# Antibody substitutions against a Streptomyces REase domain

A lysine at the end of a strand stands out in a site otherwise rich in leucine, isoleucine and valine. The site belongs to the target, the REase associating with pPIWI RE domain-containing protein from Streptomyces, and the binder is an antibody Fv. Every structure and binding effect described here is computed, not measured.

Target sequence: MAVRRQLDLHITKNGTTWRVDVKTWADPQGIAEQMRADPEGCSGLTVVIPEHLRGYTAVLNRVLGPFGARVITDLDLIAEVRAA

Starting design: VH: EVQLQESGPSLVKPSQTLSLTCSVTGDSITSGSVSWIRKFPGNKLEYMGYINANGSTNYHPSLKSRISITRDTSKNQHYLQLSSVTTEDTATYYCANLQYFYWGEGTLVTVSA VL: DIVLTQSPATLSVTPGDSVSLSCRASQSVLNFLHWYQQKSHESPRLLIKYASTRESGIPSRFSGSGSGTDFTLSINSVETEDFGMYFCQQGLSEPETFGGGTKLEIK

Structure prediction before any mutation:
């Protein structure tokens, strides 16, 4: 049975798209298990965590990068979309 | 200071192509990107599409088959063409830069037999 | 498309009253929510950008709040020149969309 990822946000602006999955917590092992269940759904995914969890971005990027995903904070996302 | 001004015919017959011009003067940073928005009778606003400084366009999906946005960078003019119009296309048409929030004065176009 | 629902559709007040206008988005627009005033036969006038940032030259009686899906435009002590239409607009994701408007009218 295929598991389909439902995105929290799909943003299109000036030719750029973001496929966004919002997390309210940071659990690298738990997130990695979710991604192993649907590796194709993770390619090009932007995982967004709250700014106060910024300290987890380095470990999360290391864990999720192999799936083609990246991790930024909500403030980083806002800055990227404003700059687009 | 940036100024945008719409111009073109105020009356268009059904099935014809509506053609409008947006003339941009002032700061060159904002002169290369223009969005088109229209206000229907009843005060509803609809984003129609845009052209950015590099010439790329994006159109509202409901209009994609009928709309064309182009520009002439040497004249600092942008053009809207909307084909196969009906009376439902009667609206006030604006050009704007929505990134910097500059709006033209608007021009009323009536589609009537 | 991101749907913006403005309420109430009409707000009848006496000058000097304080009012709040609501805009609700069908999905999060982060803080990419802008407020405009439009009087008859005029182009939209930007009041508030990015949910809460007042545009230069806008009187301090106008303020904006909210993020995500729920946004409010507040007008403290309405003046006679404030009557007209008010629209919210989301600028997060194309197609950019507008709310249906709130008409502020004299009681």
């Amino acid at each position: 049975m295929a598991v389909r990822r439902q995105l929290d946000l799909h943003i299109t602006k000036n030719g750029t798209t973001w496929r966004v999955d919002v997390k309210t917590w940071a659990d690298p092992q738990g997130i990695a298990e979710q991604m192993r269940a649907d590796p194709e759904g993770c390619s090009g995914l932007t995982v967004v965590i709250p700014e106060h969890l910024r300290g987890y971005t380095a470990v999360l990027n290391r864990v999720l990068g192999p799936f083609g995903a990246r991790v930024i904070t909500d403030l980083d996302l806002i800055a990227e979309v404003r700059a687009a | 200071e940036v100024q945008l001004q719409e111009s073109g015919p105020s009356l268009v017959k059904p099935s014809q192509t509506l053609s409008l011009t947006c003339s941009v003067t002032g700061d060159s940073i904002t002169s290369g990107s223009v969005s088109w928005i229209r206000k229907f009778p009843g005060n509803k606003l609809e984003y129609m599409g845009y052209i950015n400084a590099n010439g790329s366009t994006n159109y509202h999906p409901s209009l994609k088959s009928r709309i064309s946005i182009t520009r002439d960078t040497s004249k600092n003019q942008h053009y809207l063409q909307l084909s196969s119009v009906t009376t439902e296309d009667t609206a006030t048409y604006y050009c704007a830069n929505l990134q910097y929030f500059y709006w033209g004065e608007g021009t009323l176009v009536t589609v009537s037999a | 498309d991101i749907v913006l629902t403005q309420s109430p559709a009409t707000l009848s007040v006496t000058p000097g009253d304080s009012v709040s206008l609501s805009c609700r988005a069908s999905q999060s627009v982060l803080n990419f929510l802008h407020w405009y005033q439009q009087k008859s036969h005029e182009s939209p006038r930007l009041l508030i950008k990015y949910a809460s940032t007042r545009e230069s030259g806008i009187p301090s009686r106008f303020s904006g709040s909210g993020s995500g899906t729920d946004f409010t435009l507040s007008i403290n002590s309405v003046e006679t020149e404030d009557f007209g239409m008010y629209f919210c607009q989301q600028g997060l994701s194309e197609p950019e969309t507008f709310g249906g408007g709130t008409k502020l009218e004299i009681k």

Binder residues are marked HC (heavy chain) or LC (light chain) and numbered sequentially along each chain; unmarked residues are the target's. Each design modifies the reference, the best design so far.

Initially, LC L30 lies against L9, L77 and I78, and LC F32 against helix residues I78, V81 and R82. LC positions 92 to 94 follow the target from I11 to N14, while HC Y50 hydrogen-bonds to N14.

## Design 1: HC S to P at position 33, Y to V at position 50

This design is predicted to bind far better and becomes the reference. In CDR-H2, valine gives up the tyrosine's hold on N14, but HC N52 now meets that residue, and LC E96 gains a salt bridge to K13. HC position 33, in CDR-H1, has no stable contact before or after. The benefit may be indirect, and neither substitution is isolated.

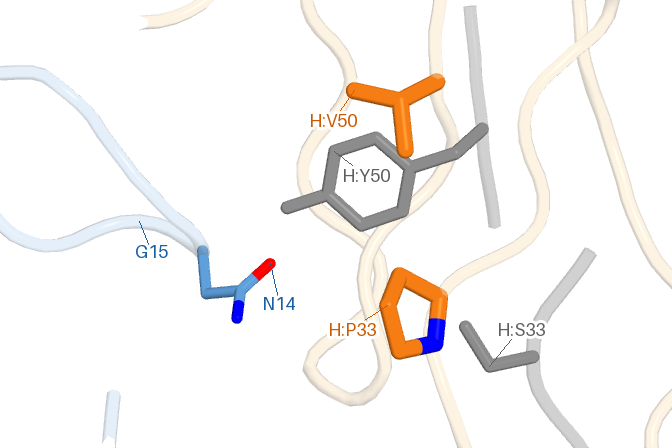
HC Y to V at position 50 and S to P at position 33, with old side chains gray, new ones orange, and target N14 and G15 blue. In every panel, a dashed line is a polar contact in that particular model; the text follows the consensus of the predictions, so the two can differ.

## Design 2: LC E to V at position 94, E to D at position 96

Predicted binding is far worse, with no reliable placement on the target. In the reference CDR-L3, LC E94 hydrogen-bonds to the backbone of T12 and N14. Valine lacks the polar side chain, and the shorter aspartate may not reach K13.

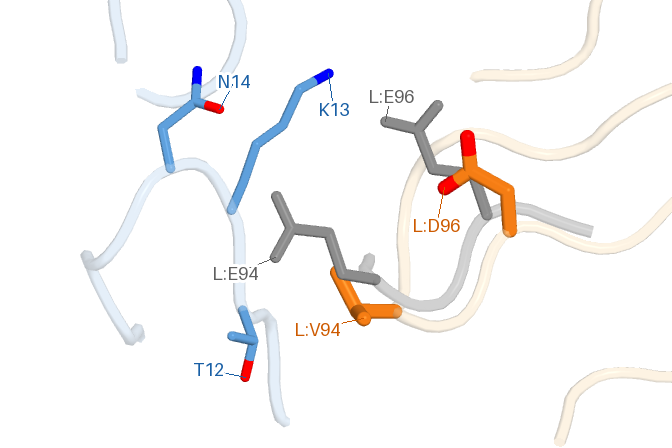
The substitutions at LC positions 94 and 96, overlaid on the reference pose beside T12, K13 and N14.

## Design 3: LC F to L at position 32, L to S at position 92

The pair is predicted to bind far worse, and its pose is uncertain. LC F32 covers the helix and LC L92 covers I11, so smaller replacements probably leave nonpolar surface exposed.

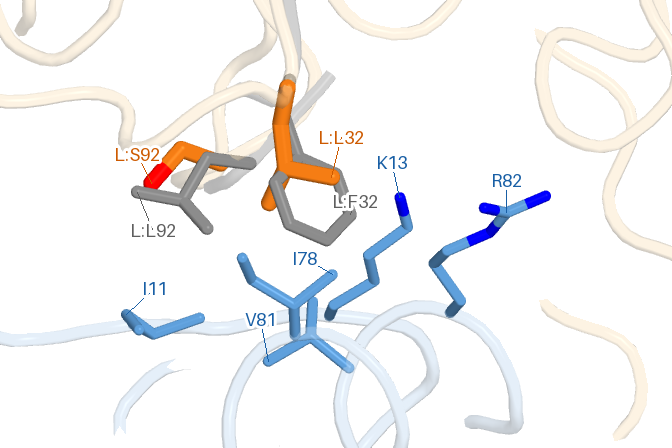
The substitutions at LC positions 32 and 92, overlaid on the reference pose near I11, I78 and V81.

## Design 4: LC L to N at position 30, E to D at position 94

This design is predicted to bind worse and sits differently. LC N30 hydrogen-bonds to Y56 and LC D94 forms a salt bridge with R62. These polar contacts apparently do not repay the lost hydrophobic packing and strand pairing.

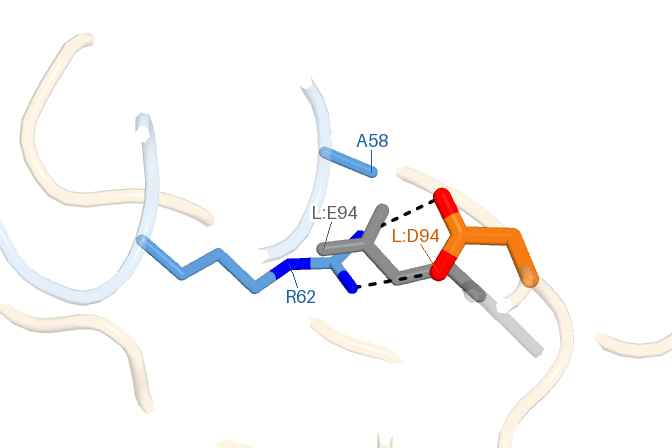
LC E to D at position 94 near A58 and R62, with the reference overlaid on the new pose.

## Design 5: LC S to Y at position 28, L to F at position 30

With both CDR-L1 substitutions, the antibody is predicted to bind far better, and it becomes the reference. LC Y28 rests on V22, where serine only grazed L9. LC F30 keeps L77 and I78 and exchanges L9 for V22, V48 and D74, suggesting that the ring better fills the space between strands and helix. HC N54 also gains a hydrogen bond to the N14 backbone.

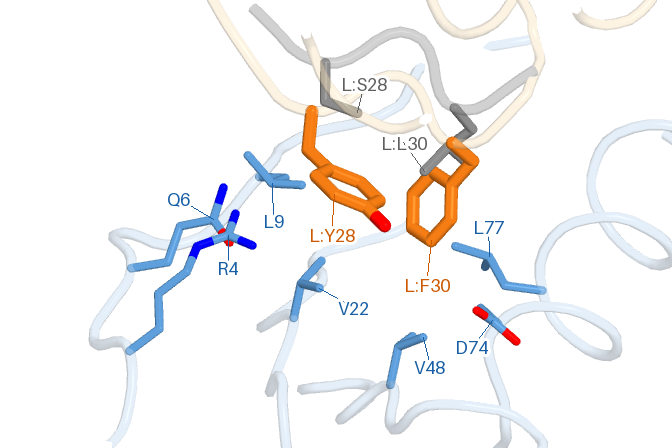
The substitutions at LC positions 28 and 30, with V22, V48, D74 and L77.

## Design 6: LC F to W at position 30, L to F at position 92

Modelled binding becomes far worse, and no dependable pose emerges. LC F30 is already well surrounded and LC L92 sits against I11 and V81, so either larger ring may overcrowd its site.

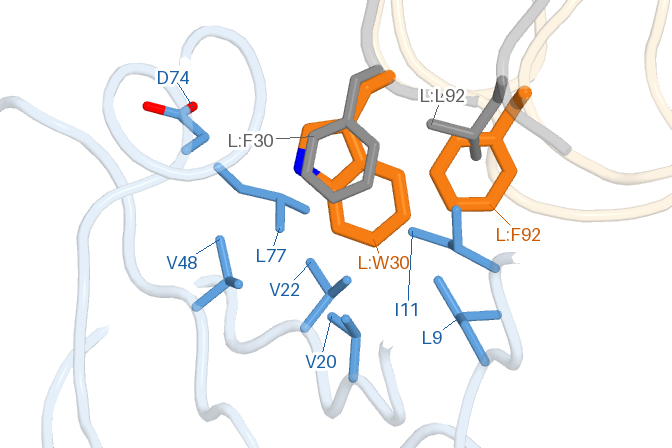
The substitutions at LC positions 30 and 92, overlaid on the reference pose near I11, V22 and V48.

## Design 7: LC L to I at position 92, E to P at position 96

The prediction is for far worse binding. Isoleucine retains I11 and V81, but proline removes the K13 salt bridge, the likelier cause. Hydrogen bonds from the LC G91 backbone to K13 and from HC N54 to N14 also disappear.

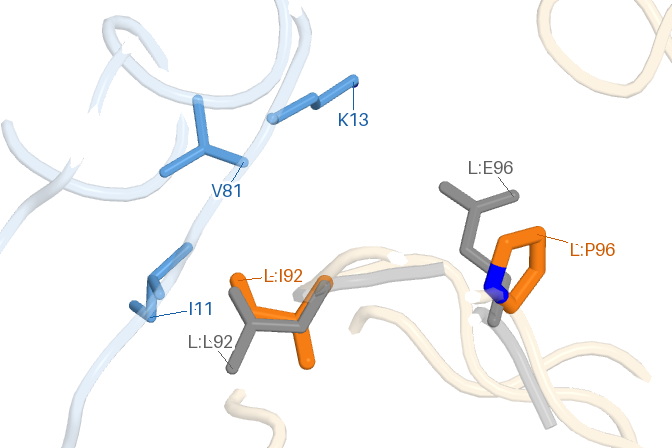
The substitutions at LC positions 92 and 96, with I11, K13 and V81.

## Design 8: LC Y to S at position 28, F to M at position 30

This combination is predicted to bind far worse. Serine leaves V22, and methionine holds only L77 and I78, suggesting that a flexible chain replaces the ring poorly. LC L92 also loses V81, and HC N54 its hydrogen bond.

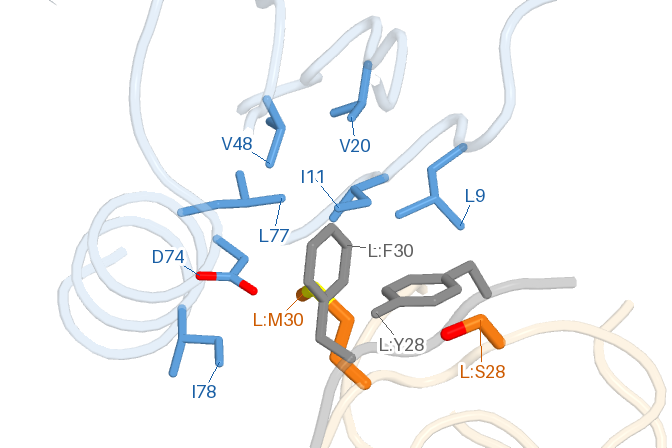
The substitutions at LC positions 28 and 30, with L9, V48, L77 and I78.

## Design 9: HC N to S at position 54, Q to N at position 99

Predicted binding is essentially unchanged, and the reference stays. Serine drops the bond to the N14 backbone, which therefore seems dispensable. HC position 99, in CDR-H3, remains peripheral, brushing K13 and N14 instead of R82.

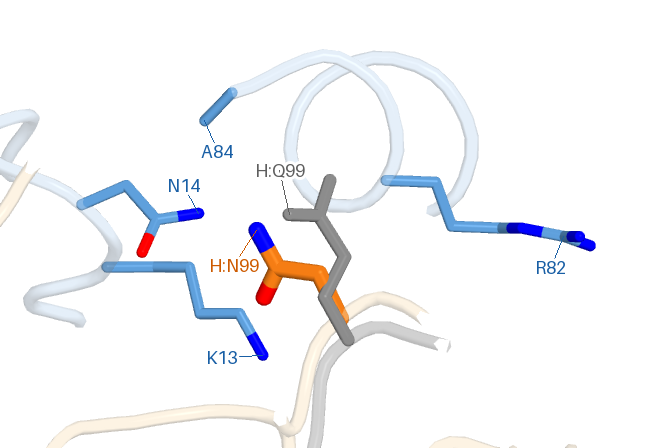
HC Q to N at position 99, with K13, N14 and R82.

## Design 10: LC N to A at position 31, S to Y at position 93

This design is expected to bind far worse and cannot be placed reliably. LC N31 only grazes I78, whereas LC S93 lies against I11 and hydrogen-bonds to the T12 backbone. Tyrosine may be too bulky for that close approach.

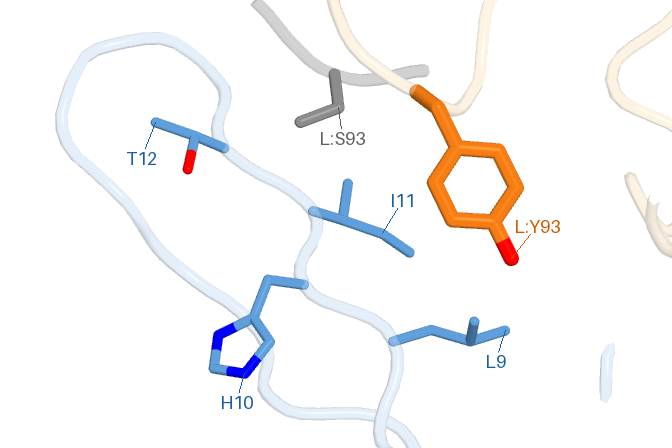
LC S to Y at position 93, with H10, I11 and T12.

## Design 11: LC F to M at position 30, E to L at position 94

Binding is predicted to be far worse, with the pose unresolved. Both the ring among the hydrophobic residues and the carboxylate beside N14 are removed, and either loss could be responsible.

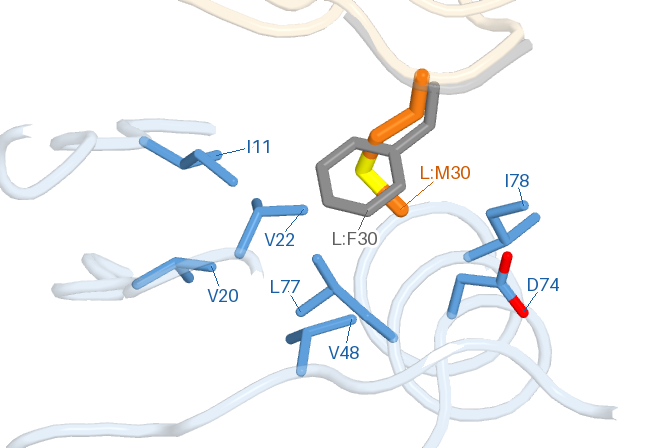
LC F to M at position 30, overlaid on the reference pose near V22, V48 and L77.

## Design 12: LC Q to Y at position 27, N to F at position 31

The added aromatics give far worse predicted binding. LC Y27 lies on L9 as glutamine did, and LC F31 makes fuller contact with I78. These contacts do not explain the decline.

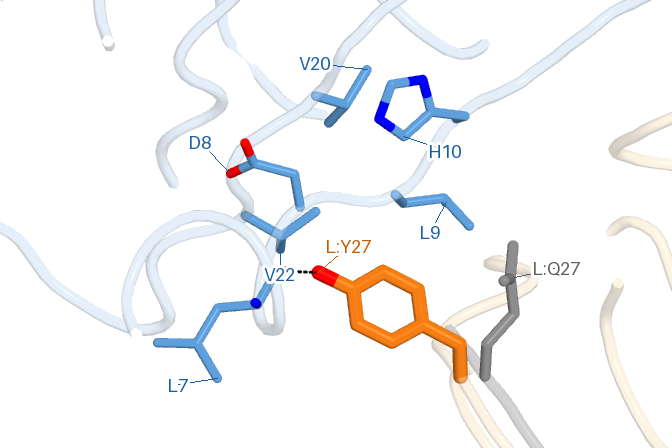
LC Q to Y at position 27, with L7, L9 and V22.

## Design 13: LC F to L at position 30, S to K at position 93

The antibody is predicted to bind far worse and has no convincing pose. Leucine at LC position 30 supports a pose in the starting design, so lysine may contribute, perhaps by crowding the strand and losing serine's bond to T12.

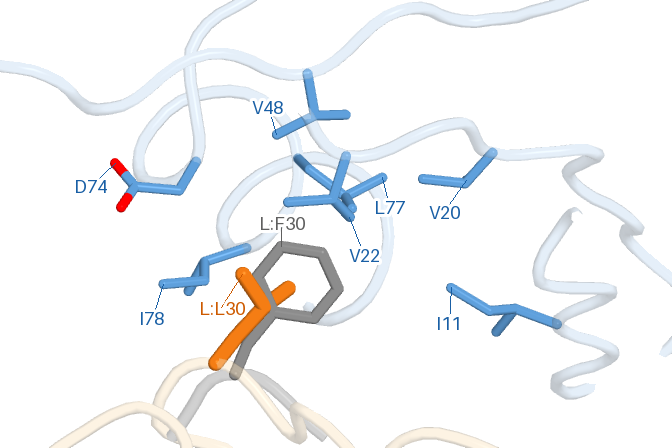
LC F to L at position 30, with V22, V48, L77 and I78.

## Design 14: HC Q to G at position 99, LC E to P at position 94

Computed binding is far worse, and the placement is uncertain. HC Q99 has little contact to lose. Proline, however, lacks both a backbone NH and a carboxylate, so it probably disrupts the bonds of LC E94 to T12 and N14.

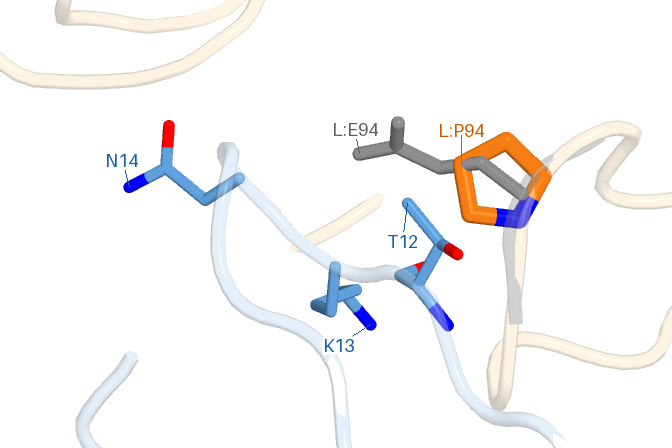
LC E to P at position 94, overlaid on the reference pose beside T12, K13 and N14.

## Design 15: HC A to I at position 53, LC L to M at position 92

This design is predicted to bind worse. HC I53 gains a backbone hydrogen bond to N14, which alanine scarcely reached, but LC M92 keeps only I11. Branched leucine may be better at spanning I11 and V81.

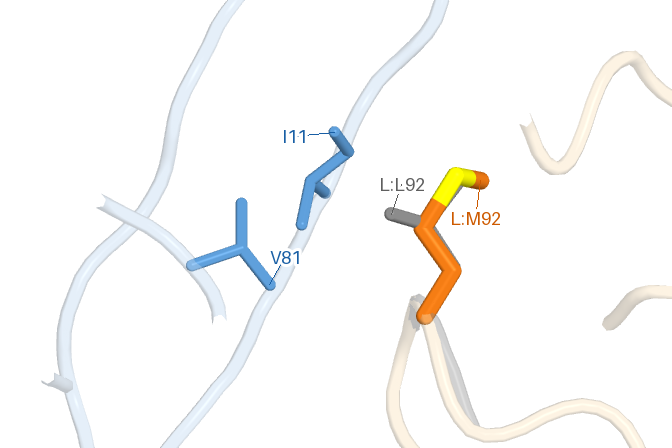
LC L to M at position 92, with I11 and V81.

## Design 16: HC S to D at position 56, LC F to N at position 32

Far worse binding is predicted. Asparagine merely skims V81 where phenylalanine covered I78, V81 and R82, a loss that a new contact between LC Y50 and I78 apparently cannot offset. HC position 56 stays marginal near G15, and the HC N54 bond is lost.

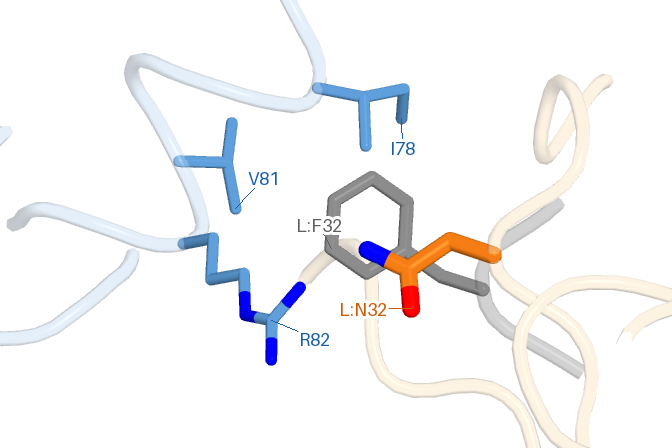
LC F to N at position 32, with I78, V81 and R82.

## Design 17: HC S to V at position 56, LC Y to V at position 28

The design is predicted to bind about as well as the reference, which is retained. HC V56 makes no lasting contact, LC V28 leaves V22, and the HC N54 bond disappears. This tolerance suggests that LC position 30 matters more than position 28 in designs 5 and 8.

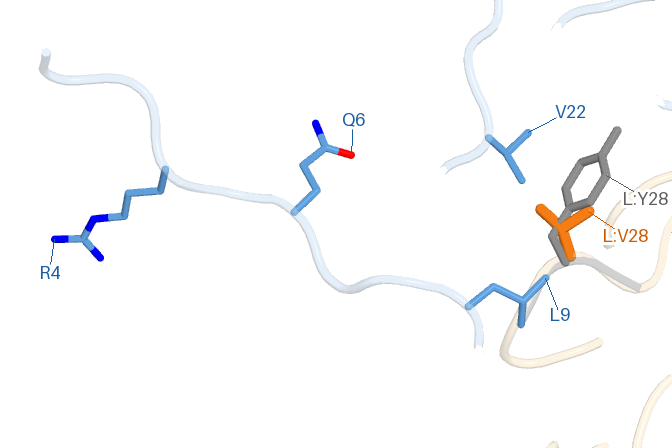
LC Y to V at position 28, with L9 and V22.

## Design 18: HC A to G at position 53, LC E to L at position 94

This pair is predicted to bind far worse, without a trustworthy pose. HC A53 hardly reaches N14, so the likelier cause is that leucine cannot reproduce glutamate's hydrogen bond to the N14 backbone.

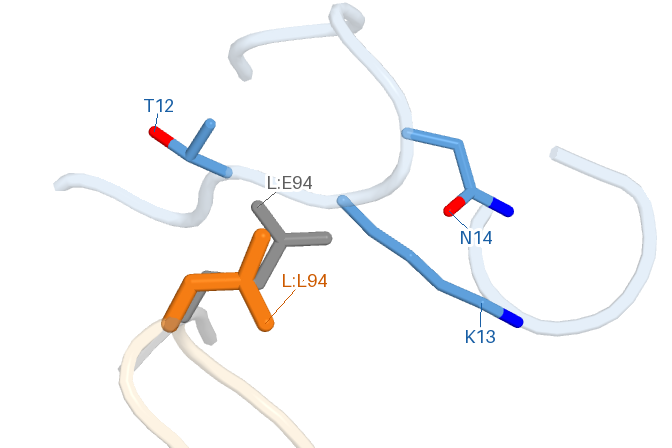
LC E to L at position 94, with T12, K13 and N14.

## The best design and what the predictions favor

Design 5 is the best overall and is predicted to bind far better than the start, with a confidently modelled interface. It carries HC P33, HC V50, LC Y28 and LC F30.

Final design: VH: EVQLQESGPSLVKPSQTLSLTCSVTGDSITSGPVSWIRKFPGNKLEYMGVINANGSTNYHPSLKSRISITRDTSKNQHYLQLSSVTTEDTATYYCANLQYFYWGEGTLVTVSA VL: DIVLTQSPATLSVTPGDSVSLSCRASQYVFNFLHWYQQKSHESPRLLIKYASTRESGIPSRFSGSGSGTDFTLSINSVETEDFGMYFCQQGLSEPETFGGGTKLEIK

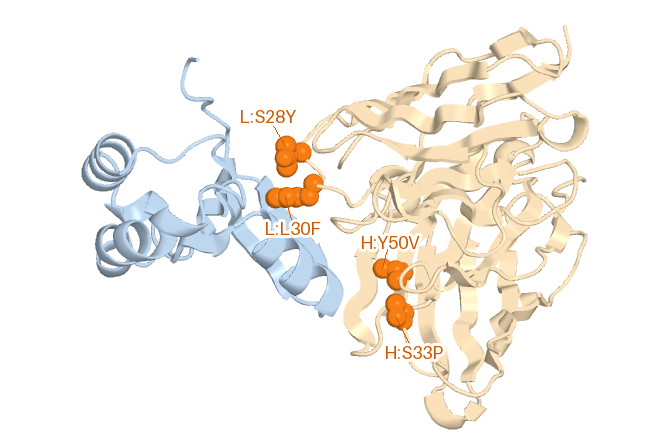
The final complex, with the target pale blue, the binder pale orange and substituted side chains as orange spheres.

The predictions favor an interface carried by the light chain, although paired substitutions make each position's role an inference. The hydrophobic surface suits phenylalanine at LC positions 30 and 32 and leucine at LC position 92. The stretch from I11 to N14 suits a small serine at LC position 93, glutamate at LC position 94 for hydrogen bonds to the target backbone, and glutamate at LC position 96 to pair with K13. HC P33 and HC V50 are favored together, while LC position 28 and HC positions 54, 56 and 99 tolerate some change.

The predictions disfavor shrinking or enlarging the central hydrophobic side chains, making them polar, adding bulk at LC position 93, placing aromatics at both LC positions 27 and 31, and replacing either CDR-L3 glutamate.